# Substitutions in a minibinder against a Clostridium DUF3846 domain-containing protein

The target was a DUF3846 domain-containing protein from Clostridium.

Target sequence: MNVIVVKTNDTYQIVNINNDYRELQNIVGGLIEPVHPTIAYQTEMLLPGTLFIVDEEGLLKEKALNKFGTVLYNGNALNYYPIVGDLILIAETIHMEDFRGLTDEEIDQFKVRLKAFGIKEVSTDGKED

Starting binder sequence: MSPFFYLFAEAVREAMELVDEHRDKSAEEIIRIFQERNPGDSEEMRQDAAAFIHIFHADAQRQ

Folding the sequences together gives this model.
């Protein structure tokens, strides 16, 4: 399945992984926490049926700020909760029981959003542009 | 995609750039710089940008 990893260095990477929670854990570097920020859907920063995953203990581990994730979570500036560590843009099935990979259309739409925030793509095939 | 999205994304990107450029300044000074560059912003946009500048500045100071 295809997912987008958004890193704390303001880059992103499209990766193909197995649908396995351990691969998700390896990417975030800890136990996974799925996040559904209501404001991100209302402002169209997240697509319907998509979410992001972070390390459940990222704050305790003092991980670096994820600027993209922090904007998605807080949208409105009144109560700032920092999102930290690398995050995964992913989707859920209709019953929200399982994760699924992003479609090509979802990836293209997220690329538009990530570009607008100044987040640069890093290719899995070894080229950074 | 909503025109609001692009205006919002542009404000966030400028806040990120100002914090990175002005690491030697307080968050309040950076907010004033942002507001001087954007005199036509709504009060809501000014509050949102100020909030992002506070968060980004605090993170920059930790490093």

All structures and binding effects described here came from computation, not from measurement.

## Arg13Tyr

The first step, Arg13Tyr in helix 1 of the binder, weakened predicted binding. Arg13 had formed a hydrogen bond to the backbone of target Ala116, whereas the tyrosine variant could not be placed reliably on the target. A rigid ring may have been a poor replacement for a long, flexible hydrogen-bond donor. The starting design remained the reference, the best design so far and the basis for the next substitution.

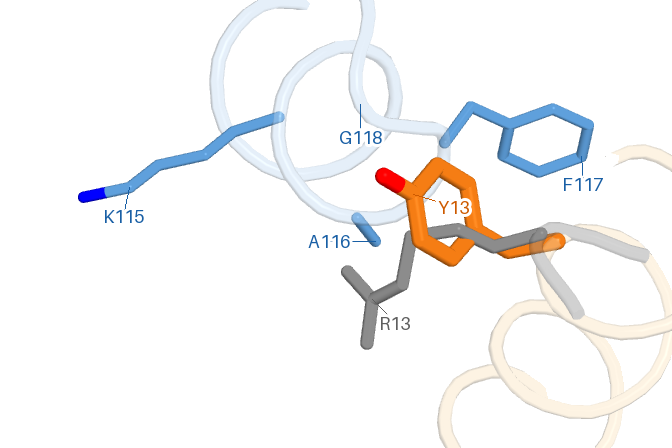
Arg13Tyr with target Lys115, Ala116, Phe117 and Gly118, showing the old side chain in gray, the new one in orange and the target residues in blue. Dashes in these pictures mark polar contacts in a single prediction; some don't hold up in repeat predictions, and the text doesn't count them.

## Asp59Glu

Predicted binding became stronger with Asp59Glu, in helix 3. Like aspartate, glutamate rested against target Leu65 and hydrogen-bonded to its backbone, but it also reached target Ala64. Elsewhere, binder Asp48 gained contact with target Asn76. The extra methylene may have let the side chain meet this target loop more comfortably. This variant became the reference.

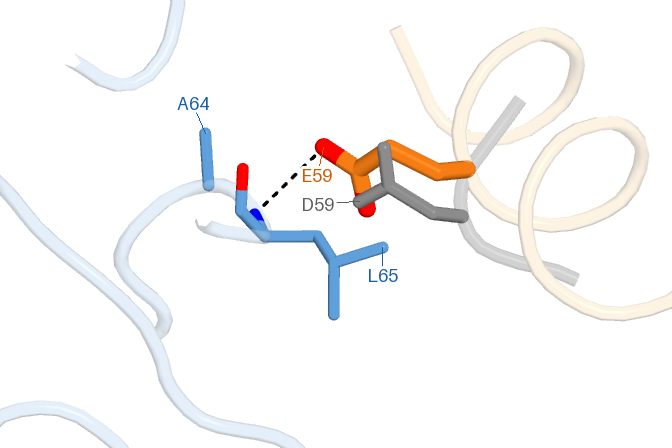
Asp59Glu beside target Ala64 and Leu65.

## Met1Arg

Met1Arg, at the binder's N-terminus, made predicted binding much weaker and was discarded. Methionine had lain against target Val112 and Arg113; with arginine, no dependable model of the complex emerged. Placing a positive charge near target Arg113, where a nonpolar chain had been, was a plausible cause.

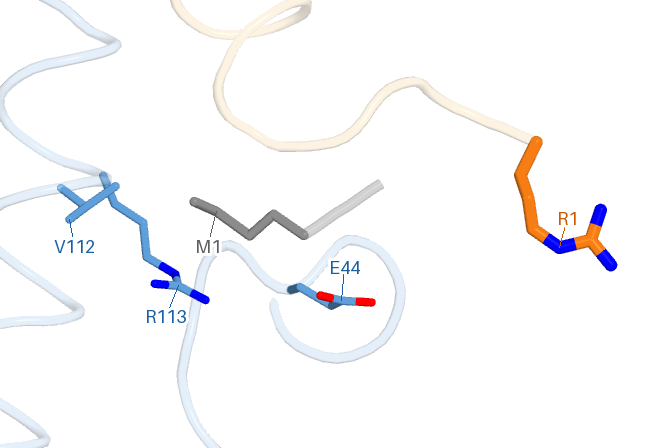
Met1Arg overlaid on the earlier design's pose, with target Glu44, Val112 and Arg113.

## Phe52Tyr

Phe52Tyr, in helix 3, made predicted binding much stronger. The ring kept its contact with target Val71, and the residue gained a hydrogen bond to the backbone of target Gly75. That bond, presumably made by the added hydroxyl, appeared to outweigh the loss of packing between binder Met1 and target Val112 and between binder Phe5 and target Ala116. The reference now carried Phe52Tyr/Asp59Glu.

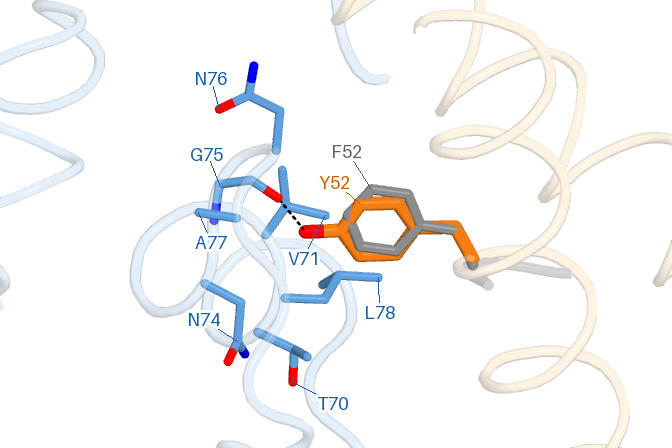
Phe52Tyr among target residues including Thr70, Val71, Asn74 and Gly75.

## Glu59Asp

Restoring aspartate with Glu59Asp gave weaker predicted binding, so glutamate stayed. Both residues touched target Leu65 and hydrogen-bonded to its backbone, and the contacts therefore did not explain the difference. The result nevertheless agreed with the earlier comparison: the longer acid was favored with either phenylalanine or tyrosine at binder position 52.

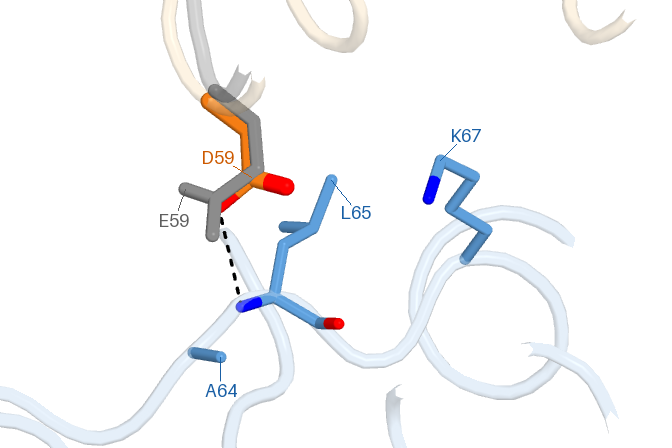
Glu59Asp with target Ala64, Leu65 and Lys67.

## Glu10Lys

The charge reversal Glu10Lys, in helix 1, left predicted binding essentially unchanged. Glutamate had only grazed target Ala116, and lysine made no persistent contact with the target. The position probably lay too far toward the edge of the interface for its charge to matter. The reference kept Glu10.

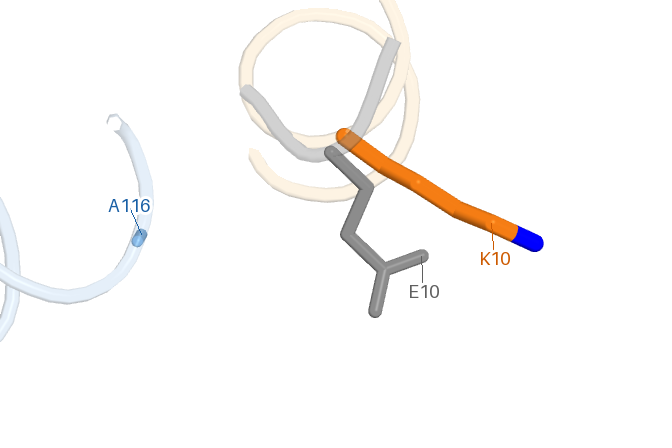
Glu10Lys and target Ala116.

## Ile55Trp

With Ile55Trp in helix 3, predicted binding was far weaker, and isoleucine was retained. Isoleucine had packed against target Tyr80. Tryptophan kept that contact and added target Asn74, while binder Met1 regained contact with target Val112. These gains did not account for the result, although the bulky indole may have fitted poorly in a space suited to a smaller aliphatic group.

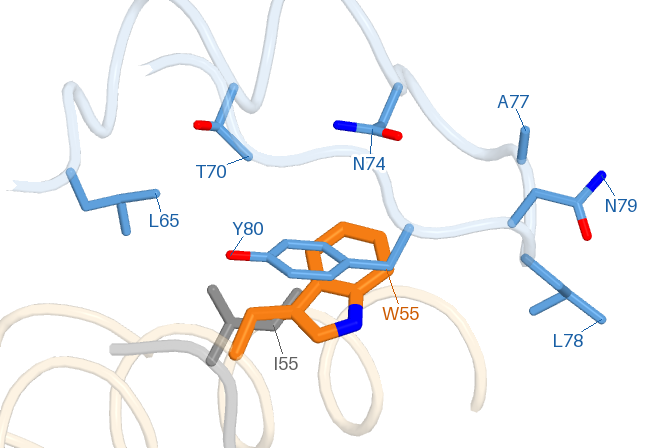
Ile55Trp among target residues including Leu65, Thr70, Asn74 and Tyr80.

## Met1Leu

The N-terminal substitution Met1Leu strengthened predicted binding. In the reference, methionine only brushed target Glu44, Val112 and Arg113, whereas leucine settled against Glu44 and Arg113. Binder Phe5 also recovered its contact with target Ala116, and binder Asp48 gained a hydrogen bond to target Tyr80. Leucine may have covered the aliphatic parts of its charged neighbors without bringing a charge of its own, as arginine had. Met1Leu/Phe52Tyr/Asp59Glu became the reference.

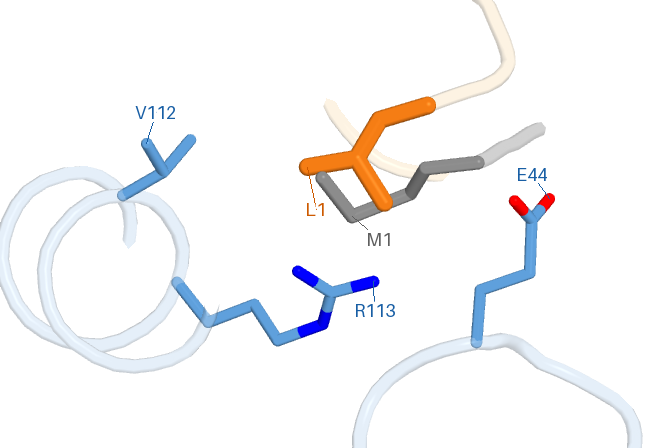
Met1Leu with target Glu44, Val112 and Arg113.

## Tyr52Asn

Tyr52Asn weakened predicted binding greatly and was not kept. Tyrosine had packed against target Val71, Gly75 and Tyr80 and hydrogen-bonded to the Gly75 backbone. Asparagine scarcely reached Val71, and the hydrogen bond from binder Asp48 to target Tyr80 disappeared. Although an amide can form hydrogen bonds, this one was apparently too short to replace either the ring or its hydroxyl.

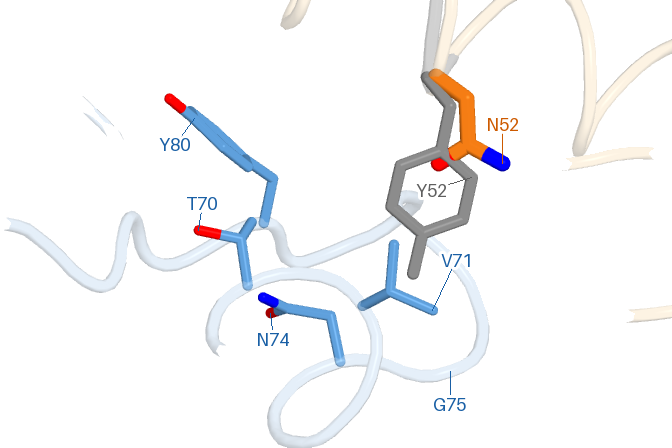
Tyr52Asn with target Thr70, Val71, Asn74, Gly75 and Tyr80.

## Ala9Phe

Much weaker predicted binding followed Ala9Phe, in helix 1. Alanine had sat against target Ala116 and Phe117, while phenylalanine extended to target Met45, Phe68, Val71, Arg113 and Phe117. However, binder Phe5 lost target Ala116 and Phe117, and binder Leu1 lost target Glu44. The large ring seemed to make its own contacts at its neighbors' expense. Alanine was retained.

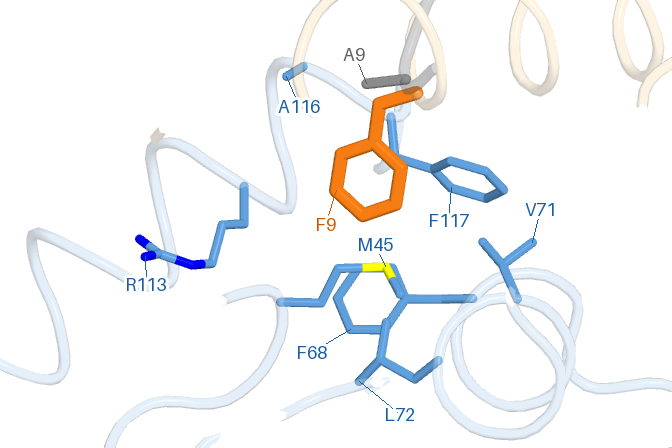
Ala9Phe among target residues including Met45, Phe68, Val71, Ala116 and Phe117.

## Phe8Ile

Phe8Ile, also in helix 1, weakened predicted binding and was set aside. Phenylalanine had spanned a nonpolar patch formed by target Met45, Val71, Gly75 and Phe117, but isoleucine held no consistent contact. Binder Asp48, Ala51 and Tyr52 all lost their interactions with target Tyr80, although Asp48 gained a hydrogen bond to target Asn76 and Ala51 met target Leu78. Hydrophobicity without the ring's reach appeared insufficient.

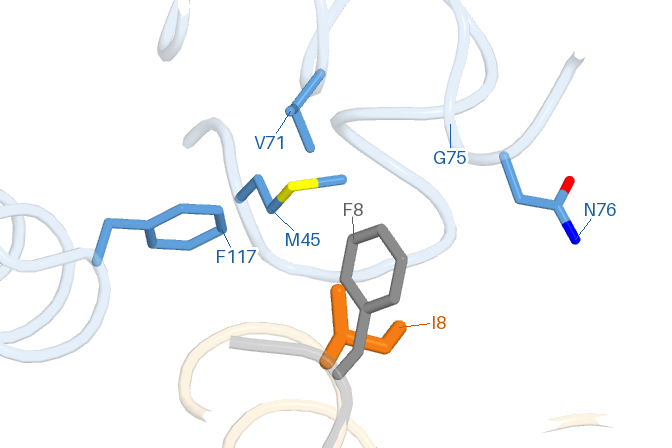
Phe8Ile with target Met45, Val71, Gly75, Asn76 and Phe117.

## Glu59His

Predicted binding was much weaker after Glu59His, and the reference stood. Histidine touched target Leu65 and Pro82 but lacked glutamate's contact with target Ala64 and its hydrogen bond to the Leu65 backbone. Among other changes, binder Ile55 exchanged target Leu65 for Pro82, binder Val12 lost target Val71, and binder Met16 lost target Asp10. Both acids had made the backbone hydrogen bond, so its absence probably contributed.

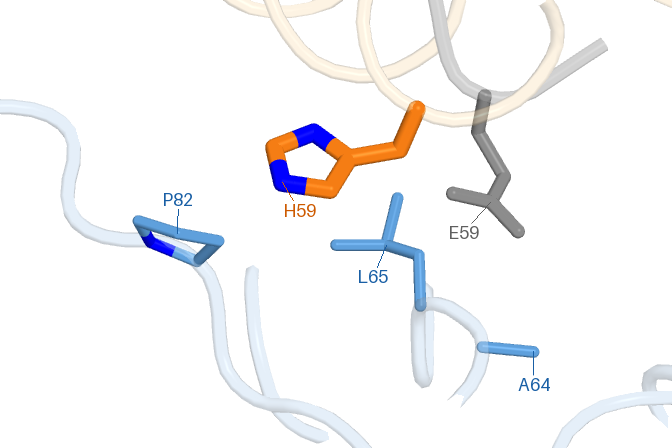
Glu59His beside target Ala64, Leu65 and Pro82.

## Phe56Tyr

Adding a hydroxyl through Phe56Tyr, in helix 3, made predicted binding far weaker. Phenylalanine had rested on target Leu65 and Lys67, and the variant yielded no trustworthy bound arrangement. Any explanation was therefore tentative, but the hydroxyl may have been crowded or buried without a partner, unlike that of binder Tyr52. Phe56 was kept.

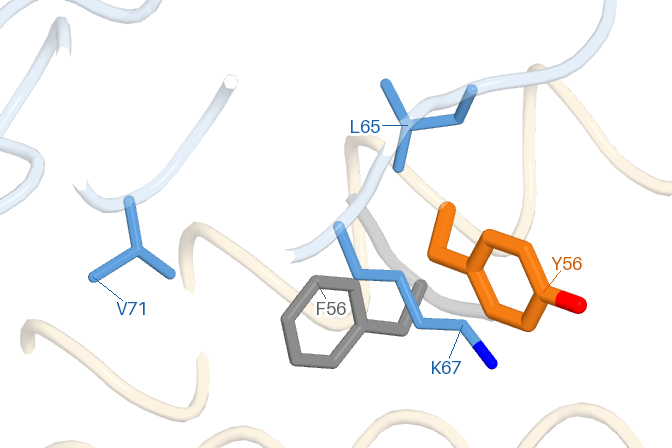
Phe56Tyr with target Leu65, Lys67 and Val71.

## Tyr52Leu

The next step, Tyr52Leu, gave weaker predicted binding and was not carried forward. Leucine retained packing with target Tyr80 but gave up target Val71 and Gly75, including the backbone hydrogen bond. Binder Asp48 also lost its interactions with target Asn76 and Tyr80. The remaining nonpolar contact may explain why leucine cost less than asparagine had.

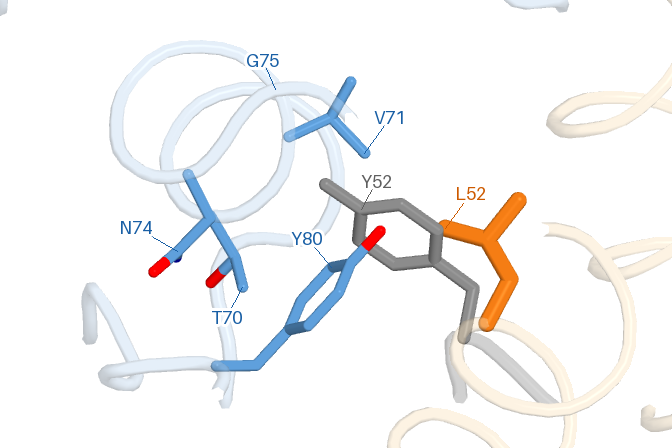
Tyr52Leu with target Thr70, Val71, Asn74, Gly75 and Tyr80.

## Ser2Arg

In the binder's N-terminal loop, Ser2Arg weakened predicted binding, so serine stayed. Serine had made only glancing contact with target Glu44, and arginine did no more with target Gln42 and Glu44. The cost may have been indirect, since binder Leu1 lost its packing with target Glu44 and binder Asp48 lost its hydrogen bond to target Tyr80.

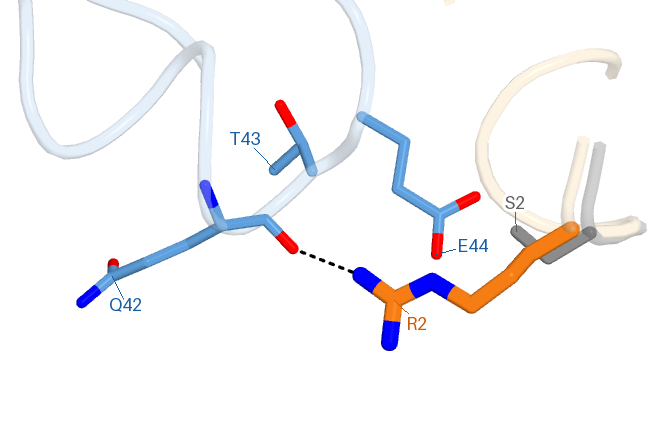
Ser2Arg near target Gln42, Thr43 and Glu44.

## Ala9Leu

Ala9Leu resulted in weaker predicted binding and was dropped. Leucine preserved alanine's contacts with target Ala116 and Phe117 and added target Met45. Around it, binder Phe5 exchanged target Arg113 and Ala116 for Thr43, and binder Leu1 lost target Glu44. New interactions of binder Tyr6 with target Ala116 and binder Arg13 with the backbone of target Lys115 did not compensate. As with phenylalanine, added bulk seemed to disturb neighboring packing.

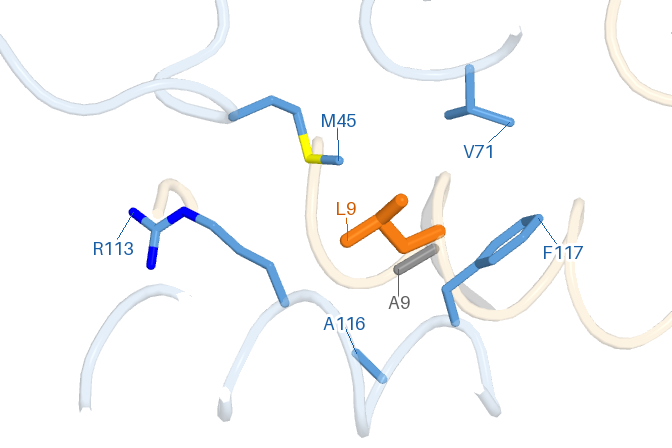
Ala9Leu with target Met45, Val71, Arg113, Ala116 and Phe117.

## Phe5Asp

Predicted binding weakened with Phe5Asp, early in helix 1. The ring had contacted target Met45, Arg113, Ala116 and Phe117. Aspartate kept only Met45 and placed its negative charge close to that of target Glu44. Other losses included the contact between binder Phe8 and target Met45. Reduced packing and charge repulsion probably both contributed, and the reference kept Phe5.

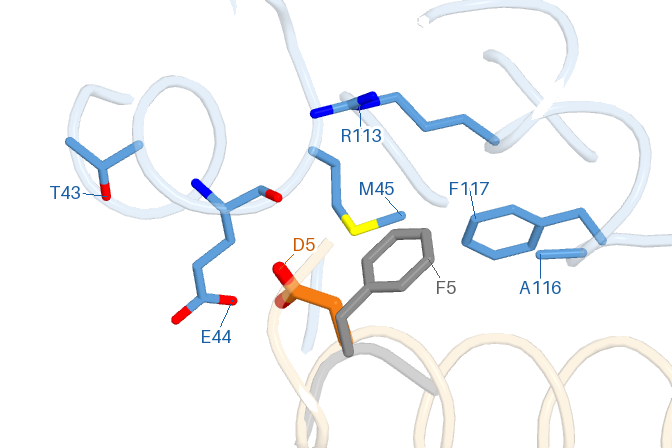
Phe5Asp with target Thr43, Glu44, Met45, Arg113, Ala116 and Phe117.

## Phe8Asp

Phe8Asp made predicted binding much weaker and was rejected. Aspartate maintained none of the ring's contacts with target Met45, Val71, Gly75 and Phe117. The binder shifted on the target, its Leu1 leaving target Glu44 and Arg113 and its Phe5 leaving target Met45. Aspartate, like isoleucine, lacked the ring's reach, and presenting a charge to a nonpolar patch likely added to the penalty.

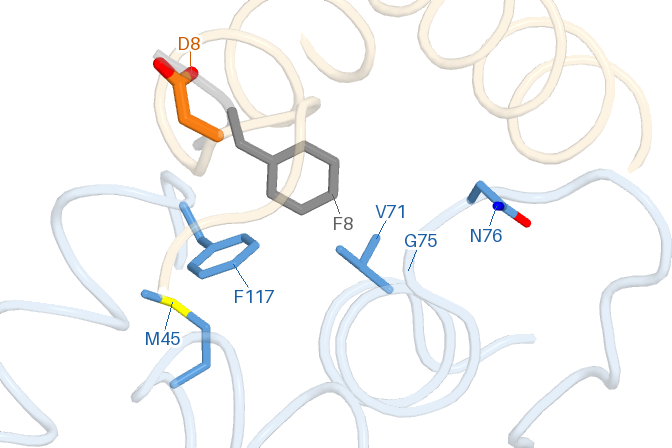
Phe8Asp with target Met45, Val71, Gly75, Asn76 and Phe117.

## Met1Leu/Phe52Tyr/Asp59Glu

The best design overall carried Met1Leu/Phe52Tyr/Asp59Glu. Its predicted binding was much stronger than that of the starting design, and its interface was modelled with confidence.

Final binder sequence: LSPFFYLFAEAVREAMELVDEHRDKSAEEIIRIFQERNPGDSEEMRQDAAAYIHIFHAEAQRQ

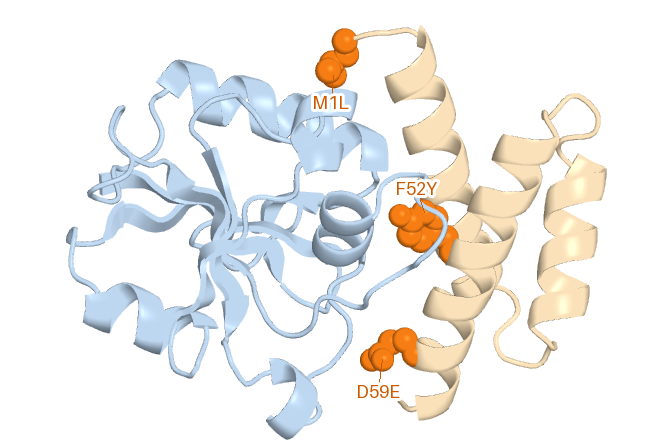
The final complex, with the target in pale blue, the binder in pale orange and the Met1Leu/Phe52Tyr/Asp59Glu side chains as orange spheres.

On binder helix 1, the predictions favored aromatic rings at positions 5 and 8, against the nonpolar surface around target Met45 and Phe117, with a small alanine beside them at position 9. Arginine was preferred to tyrosine at position 13, where it lay against target Phe117 and Gly118 in the final model. Leucine suited the N-terminus, next to target Glu44 and Arg113, while position 10 tolerated either charge.

On binder helix 3, they favored side chains that combined packing with a hydrogen bond to the target backbone: tyrosine at position 52 for target Gly75, and glutamate at position 59 for target Leu65. Between them, binder Ile55 and Phe56 supplied nonpolar contact around target Leu65. Binder Val12, Met16, Asp48 and Ala51 also lined the interface but were not varied.

The predictions argued against extra bulk at binder positions 9 and 55, even when it added contacts, and against removing the rings at positions 5, 8 and 52. They also disfavored arginine at positions 1 and 2, a hydroxyl on the ring at position 56 and histidine at position 59.